The target was a DUF192 domain-containing protein from Psychrobacter, possibly one domain of it, and the binder was an antibody Fv. Computation supplied every structure and every change in binding described here, and no measurement confirmed them. Numbering runs sequentially along each chain.

Target sequence: MTKTVLGDLNLYKANSFLSRLKGLLFTKELKTNSCILIIPCGSVHTIGMRYAIHILFLSKNNTILAIKNNLKPNRFCLGPRATYKVVELSAESEEIPLDVIGKKFSEDQL

Starting design: VH: EVQLVQSGAEVKKPGASVKVSCKASGYTFTDGLISWVRQAPGQRLEWMGYIEIDSDDTKYNEKFTGRVTITRDTSASTAYMELSSLRSEDTAVYYCAREPLASGLKGKENEIYWGQGTLVTVSS VL: DIQMTQSPSSLSASVGDRVTITCRASQDVDRYLNWYQQKPGKAPKLLLYYASRLASGVPSRFSGSGSGTDYTLTISSLQPEDFATYFCQQDWTVPSTFGGGTKVEIK

Here is the predicted structure of the unmutated complex.
Amino acid sequence: MTKTVLGDLNLYKANSFLSRLKGLLFTKELKTNSCILIIPCGSVHTIGMRYAIHILFLSKNNTILAIKNNLKPNRFCLGPRATYKVVELSAESEEIPLDVIGKKFSEDQL
Amino acid sequence: EVQLVQSGAEVKKPGASVKVSCKASGYTFTDGLISWVRQAPGQRLEWMGYIEIDSDDTKYNEKFTGRVTITRDTSASTAYMELSSLRSEDTAVYYCAREPLASGLKGKENEIYWGQGTLVTVSS
Amino acid sequence: DIQMTQSPSSLSASVGDRVTITCRASQDVDRYLNWYQQKPGKAPKLLLYYASRLASGVPSRFSGSGSGTDYTLTISSLQPEDFATYFCQQDWTVPSTFGGGTKVEIK
């Protein structure tokens, strides 16, 4: 469990190579208490996925730069400047509140 | 009040390097980005790169391909931009600008503030 | 790179006129678009950010609108101090890019 601004989450770490494979590796939807952290990463795709996701774009020091809720399967979304990490949650989770933009996603080193 | 004060004008020969300083005050220096932008006479503004002060992370415009280096000294609240292998077309006014890390938020701390500019003249 | 195309490149107007300047991005910039005023020999001055948010100390006669690729700066009633060059900037992705500017001149 990782303590985050969204609560305690089971965080699964991936690099951008594994992220490119995620349509093949993550055919099952994540649980609502879990997220995928992708480092380094500047963009998101949902190619080959069967569910929508919520996305946080993070700086190198975990500052939330932008949020994209409900990205549907077979889409692409480029992160804003300064993006270094991406966090993905199942869209079965509650939408990420926009008022957390500018806050740290986690005080833990990720 | 947020202020960015840049070093003075420079005259350089082709092939030389220039290093422009940008001293910040009136806010927490580690909060946000310092971007560098230049404007040649009669031309549009051209983004050169930024540094995220807290993390020391940098991004550069590919147009400058290895000629630009952006650094900072947090103890002096100062950012630097160094441009090497100068050419006559590098003659421009060089600006630093403080930007918030997360864009789109309300408040003075989320606005963009510019330095006064530094004229760099490259002539033989 | 995202190209920013601004129109018109110049215009002549009288004090009191409504002025509209447009900026088109070659790709969606998700409202990460800033507007600046620049006078000769001076640094740019932020007028609007995030497409429509008025910067501190900027008069309410300045307004911005738009989304996606198409953005507009409006000056509802031009004042003598508003004769300057205006330009947009997309700040969504690197490299950040600027419009070519619109020079607003006295008629």

The starting design gathered around Arg81, in a target loop. Heavy-chain Glu99 and light-chain Asp91 formed salt bridges with it, while heavy-chain Leu33 and Tyr50 and light-chain Val94 lay against it. CDR-H3 also reached target strand residues Ser59, Thr63 and Leu65, CDR-H2 met Lys60 and Asn61, and CDR-L3 covered Leu78 to Pro80.

## Candidate 1

The replacements were heavy-chain glutamate 52 to tyrosine and light-chain threonine 93 to glycine. Glu52, in CDR-H2, had no steady target contact, while Thr93 rested on target Leu78. Predicted affinity decreased sharply, and no reliable pose emerged. The ring may have crowded the interface, or glycine may have loosened CDR-L3.

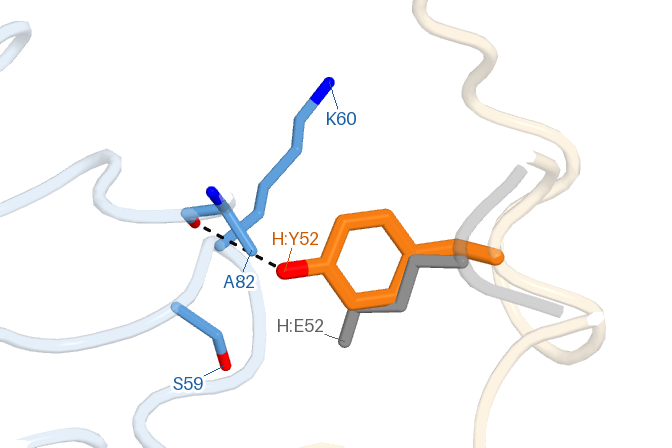
Heavy-chain glutamate 52 to tyrosine near target Ser59, Lys60 and Ala82, with the old side chain gray, the new one orange and target residues blue. Here and below, any dashes link polar atoms that lie close in one sampled model; some don't hold up in repeat predictions, and the text doesn't count them.

## Candidate 2

Heavy-chain serine 103 to proline changed a CDR-H3 residue that hydrogen-bonded to target Arg81. The modelled interface improved greatly, and this became the incumbent. Pro103 lay against target Pro80 and Arg81, while light-chain Asp91 kept its salt bridge but lost its packing. Proline restricts the backbone, so it may have steadied the loop while adding nonpolar contact.

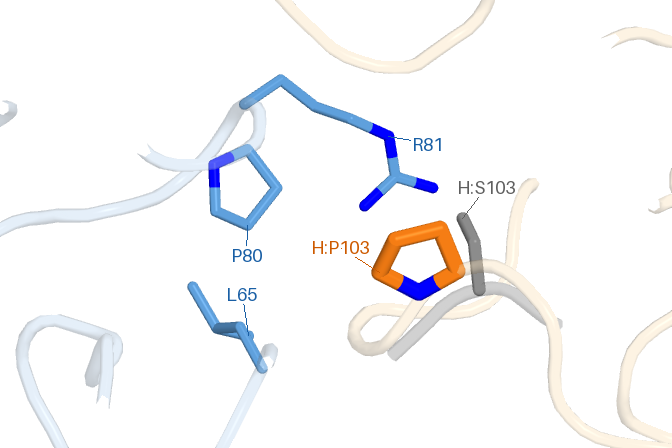
Heavy-chain serine 103 to proline beside target Leu65, Pro80 and Arg81.

## Candidate 3

Heavy-chain leucine 101 to phenylalanine accompanied proline 103 to alanine. Leu101 touched target Ser59, Thr63 and Leu65 and bonded to Arg81 through its backbone; Pro103 met Pro80 and Arg81. The pair was predicted to be very damaging, leaving no dependable pose. Extra bulk against the strands or lost loop rigidity could have been responsible.

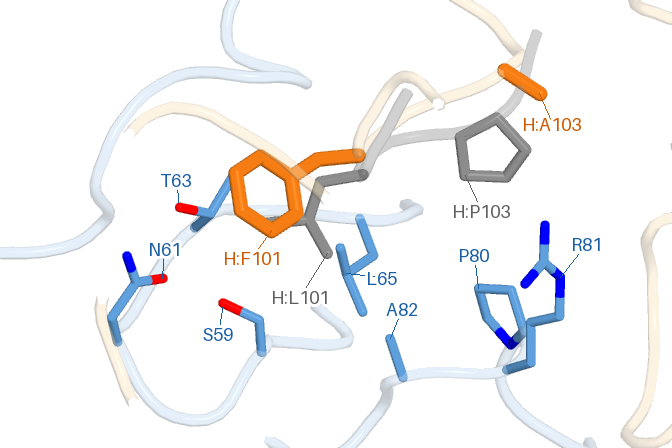
Heavy-chain leucine 101 to phenylalanine and proline 103 to alanine, with target Thr63, Leu65, Pro80 and Arg81.

## Candidate 4

This candidate combined heavy-chain tyrosine 50 to phenylalanine with light-chain aspartate 91 to leucine. Tyr50 contacted target Arg81 and Ala82 and hydrogen-bonded to the Ala82 backbone; Asp91 paired with Arg81. Predicted affinity decreased.

Both new side chains touched Arg81, but the hydrogen bond and salt bridge were gone. Heavy-chain Lys59 gained bonds to the target backbone, whereas heavy-chain Leu33, Pro100 and Leu101 lost Arg81 contacts. The combined loss of polar partners may have unsettled the arginine.

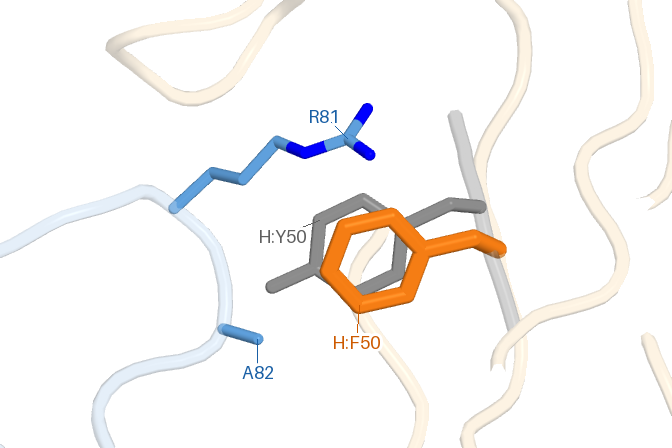
Heavy-chain tyrosine 50 to phenylalanine beside target Arg81 and Ala82.

## Candidate 5

Light-chain tryptophan 92 to phenylalanine was tried alone. Trp92 covered target Ala66 and Leu78 to Pro80, hydrogen-bonded to the Leu78 backbone and made a backbone-to-backbone bond with Arg81. The replacement was predicted to weaken binding greatly.

Phe92 lost the Ala66 contact and, lacking the indole NH, the Leu78 bond. Heavy-chain Leu33, Tyr50 and Pro100 also lost Arg81 contacts, suggesting that in this design the smaller ring disturbed the wider site.

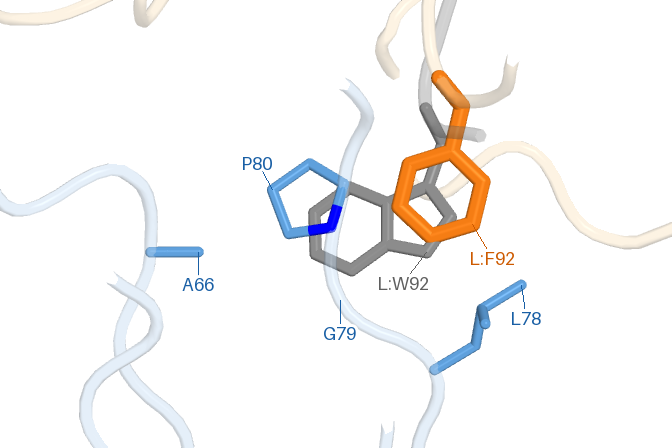
Light-chain tryptophan 92 to phenylalanine with target Ala66, Leu78, Gly79 and Pro80.

## Candidate 6

Heavy-chain proline 100 to glutamate came with proline 103 to histidine. The Pro100 backbone bonded to target Arg81, and Pro103 lay on Pro80 and Arg81. The modelled interface deteriorated severely, with no credible placement. Removing both prolines may have left CDR-H3 too flexible.

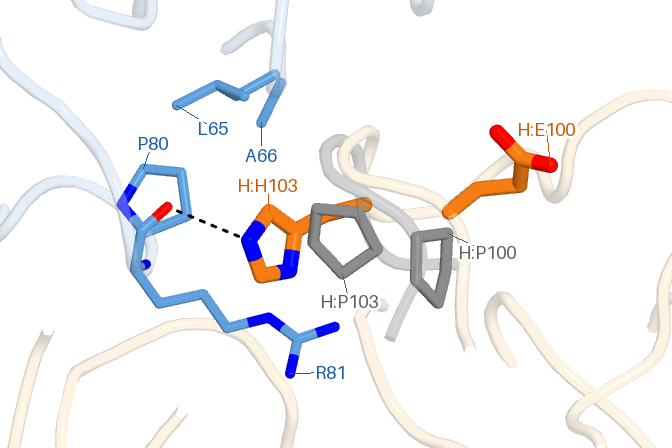
Heavy-chain proline 100 to glutamate and proline 103 to histidine near target Leu65, Pro80 and Arg81.

## Candidate 7

Heavy-chain glutamate 99 to threonine and light-chain aspartate 91 to tyrosine replaced both salt-bridge partners of target Arg81. The result was expected to be a far weaker binder and had no trustworthy pose. An enclosed arginine probably needed at least one countercharge, although tyrosine's bulk could also have interfered.

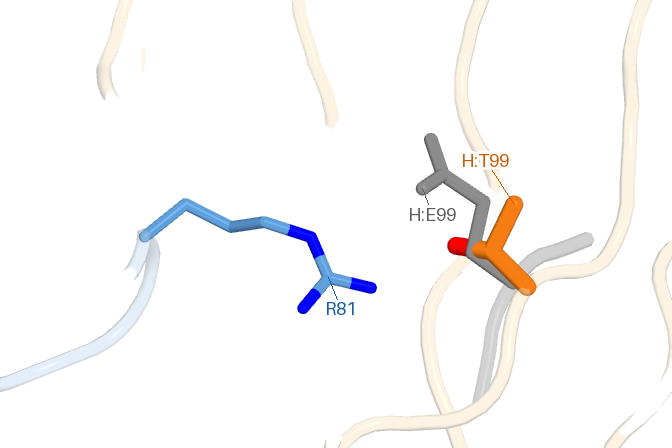
Heavy-chain glutamate 99 to threonine beside target Arg81.

## Candidate 8

Heavy-chain tyrosine 50 to phenylalanine returned, with heavy-chain aspartate 54 to glutamate. Tyr50 touched target Arg81 and bonded to Ala82, while Asp54 bonded to Asn61. The pair was predicted to be tolerated, with essentially no change, and the incumbent stayed.

Phe50 lost the Ala82 bond, but the longer Glu54 kept Asn61 and reached a salt bridge with target Lys104. Heavy-chain Lys59 again bonded to the target backbone, while heavy-chain Leu101 and Pro103 lost Arg81 contacts. Gains and losses may have cancelled.

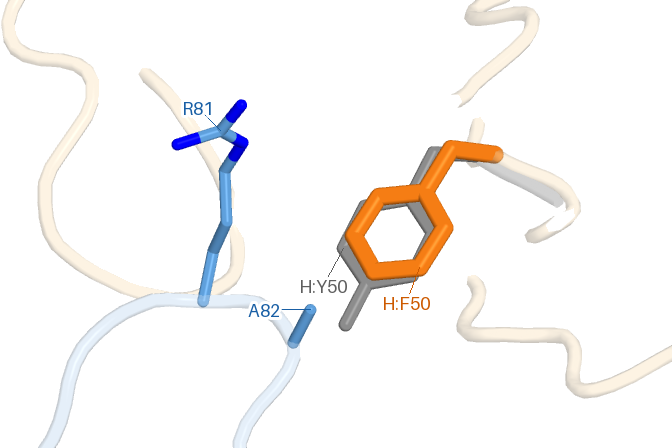
Heavy-chain tyrosine 50 to phenylalanine with target Arg81 and Ala82.

## Candidate 9

Heavy-chain glutamate 52 to tryptophan was paired with serine 55 to aspartate. Glu52 grazed target Ser59 and Lys60, and Ser55 rested against Lys60. Predicted affinity decreased steeply, and the placement became uncertain. As in candidate 1, position 52 may have lacked room for a ring, though neither candidate isolated that replacement.

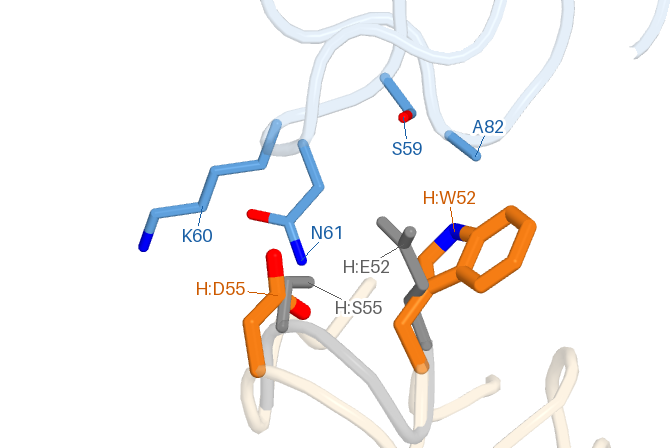
Heavy-chain glutamate 52 to tryptophan and serine 55 to aspartate, overlaid on the incumbent's pose near target Ser59, Lys60 and Asn61.

## Candidate 10

Heavy-chain alanine 102 to proline joined light-chain aspartate 91 to serine. Ala102 brushed target Ile64, Leu65, Arg81, Ile101 and Gly102; Asp91 paired with Arg81. Together they were predicted to weaken binding drastically, and no convincing pose formed. Proline may have distorted the closely fitted CDR-H3, but the two effects were not separated.

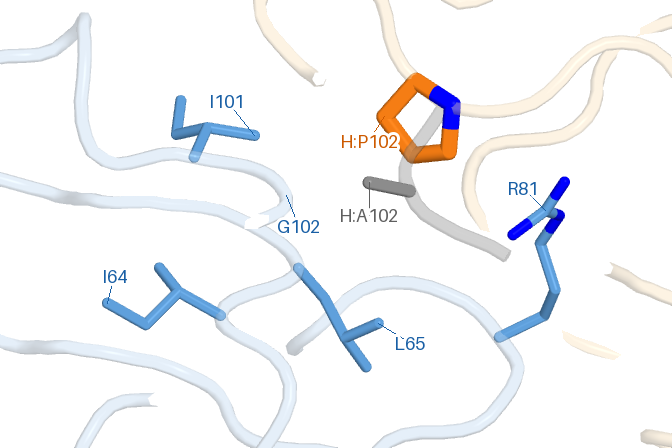
Heavy-chain alanine 102 to proline, overlaid on the incumbent's pose near target Ile64, Leu65, Arg81 and Ile101.

## Candidate 11

Heavy-chain alanine 102 to tryptophan stood alone, at the position lightly touching target Ile64, Leu65 and their neighbours. It was predicted to be highly damaging and gave no reliable pose. Alanine's faint contacts probably reflected a tight space that could not take an indole.

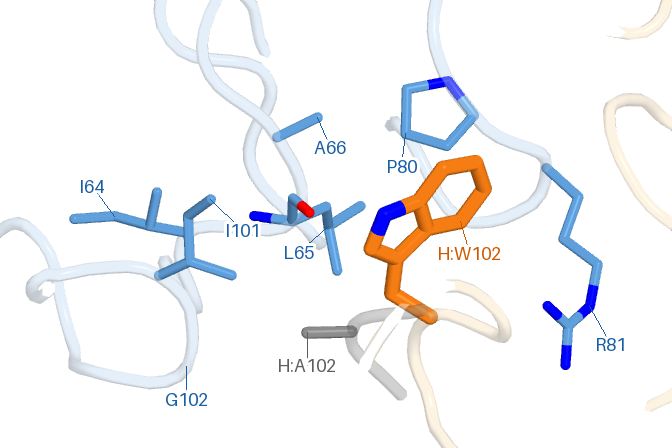
Heavy-chain alanine 102 to tryptophan among target Ile64, Leu65, Arg81 and Ile101.

## Candidate 12

Heavy-chain leucine 101 to tryptophan and alanine 102 to glutamate changed adjacent residues facing the target strand around Leu65. The modelled interface deteriorated badly, without a dependable placement. Both side chains grew, and one brought charge toward nonpolar residues, so crowding or charge burial was plausible.

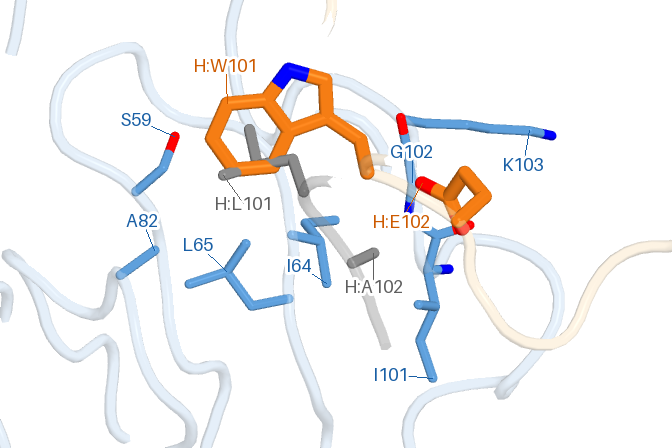
Heavy-chain leucine 101 to tryptophan and alanine 102 to glutamate, overlaid on the incumbent's pose near target Ser59, Ile64, Leu65 and Ile101.

## Candidate 13

Heavy-chain leucine 33 to asparagine altered the CDR-H1 residue lying against target Arg81. This was expected to be a much weaker binder, and its pose was unresolved. A polar amide probably suited the arginine's hydrocarbon stem poorly, or gave less support to nearby antibody loops.

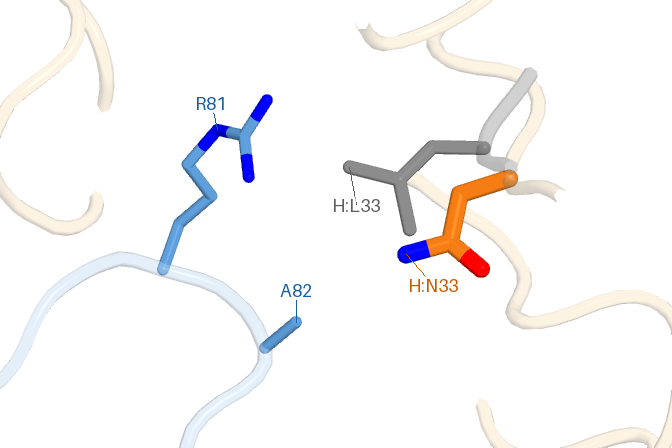
Heavy-chain leucine 33 to asparagine, overlaid on the incumbent's pose beside target Arg81 and Ala82.

## Candidate 14

Light-chain aspartate 91 to threonine and tryptophan 92 to isoleucine changed a salt-bridge partner of target Arg81 and the ring covering Ala66 and Leu78 to Pro80. Predicted affinity was about level, so the incumbent remained.

Thr91 touched Arg81, and Ile92 kept only Leu78 packing and the Arg81 backbone bond. Heavy-chain Leu33, Tyr50 and Ser55 each lost a contact. Light-chain Tyr32 reached target Pro80 and heavy-chain Asp57 paired with target Lys60, perhaps compensating.

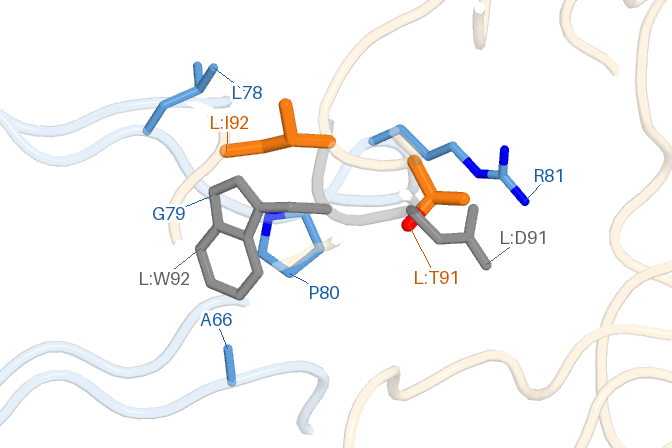
Light-chain aspartate 91 to threonine and tryptophan 92 to isoleucine with target Leu78, Pro80 and Arg81.

## Candidate 15

Heavy-chain glycine 104 to glutamine was combined with light-chain aspartate 91 to serine. Gly104 had no steady target contact, and Asp91 paired with target Arg81. The pair was predicted to strengthen binding and became the incumbent.

Gln104 hydrogen-bonded to the target Leu65 backbone and lay on Ile101, while the Ser91 backbone bonded to Arg81. Heavy-chain Asp54 gained target Lys104 and light-chain Tyr32 gained Pro80, although heavy-chain Leu33, Tyr50 and Pro100 lost Arg81 contacts. The broader footprint may have outweighed the lost salt bridge, but neither replacement could be credited alone.

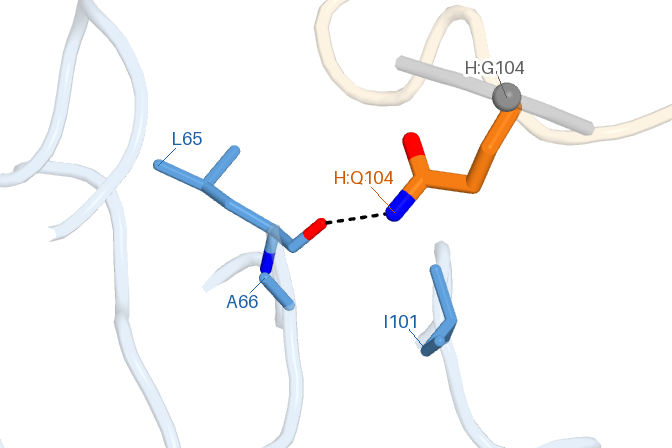
Heavy-chain glycine 104 to glutamine with target Leu65, Ala66 and Ile101.

## Candidate 16

Heavy-chain threonine 58 to proline accompanied light-chain tryptophan 92 to phenylalanine. Thr58 made no steady target contact. Trp92 now covered target Leu78 to Pro80 and kept its Arg81 backbone bond, without the earlier Ala66 contact or Leu78 bond. Predicted affinity increased, making this the incumbent.

Phe92 preserved those contacts, and Pro58 made none. Heavy-chain Leu33 and Pro100 regained Arg81, Asp57 formed a salt bridge with target Lys60, and Tyr50 lost its Ala82 packing. Tryptophan apparently had less to lose than in candidate 5, and proline may have shaped CDR-H2, but the contacts did not identify the cause.

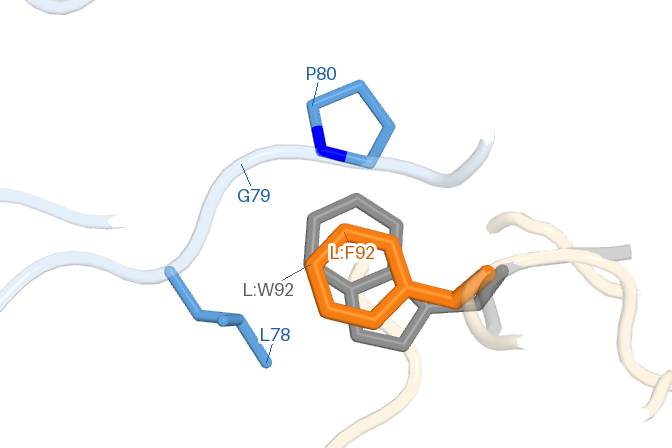
Light-chain tryptophan 92 to phenylalanine with target Leu78, Gly79 and Pro80.

## What the predictions favored

Candidate 16 was the best overall, with a confidently modelled interface, and was expected to be a far stronger binder than the start. It carried heavy-chain Pro58, Pro103 and Gln104, and light-chain Ser91 and Phe92.

Final design: VH: EVQLVQSGAEVKKPGASVKVSCKASGYTFTDGLISWVRQAPGQRLEWMGYIEIDSDDPKYNEKFTGRVTITRDTSASTAYMELSSLRSEDTAVYYCAREPLAPQLKGKENEIYWGQGTLVTVSS VL: DIQMTQSPSSLSASVGDRVTITCRASQDVDRYLNWYQQKPGKAPKLLLYYASRLASGVPSRFSGSGSGTDYTLTISSLQPEDFATYFCQQSFTVPSTFGGGTKVEIK

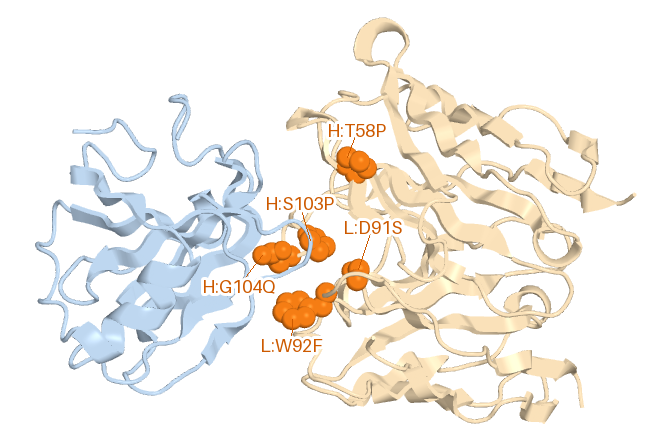
The final complex, with the target pale blue, the binder pale orange and side chains that differ from the start as orange spheres.

The predictions favored enclosing target Arg81 with an acid at heavy-chain 99, a nonpolar leucine at heavy-chain 33, and backbone bonds from heavy-chain 100 and light-chain 92. The second acid, at light-chain 91, could give way to a small polar residue in suitable combinations. Target Leu78 to Pro80 suited a hydrophobic residue at light-chain 92, whose best size depended on context.

In CDR-H3, the favored pattern was leucine at 101, alanine at 102, proline at 103 and glutamine at 104, facing the target around Leu65 and Ile101. Proline 103 was the only isolated gain, although it had no steady contact in the final model. Acids at heavy-chain 54 and 57 complemented target Lys104 and Lys60.

The predictions argued against bulk at heavy-chain 102 and asparagine at heavy-chain 33. Less certainly, since these came in pairs, they disfavored rings at heavy-chain 52 or 101, removing the CDR-H3 prolines, and leaving target Arg81 without an acidic partner.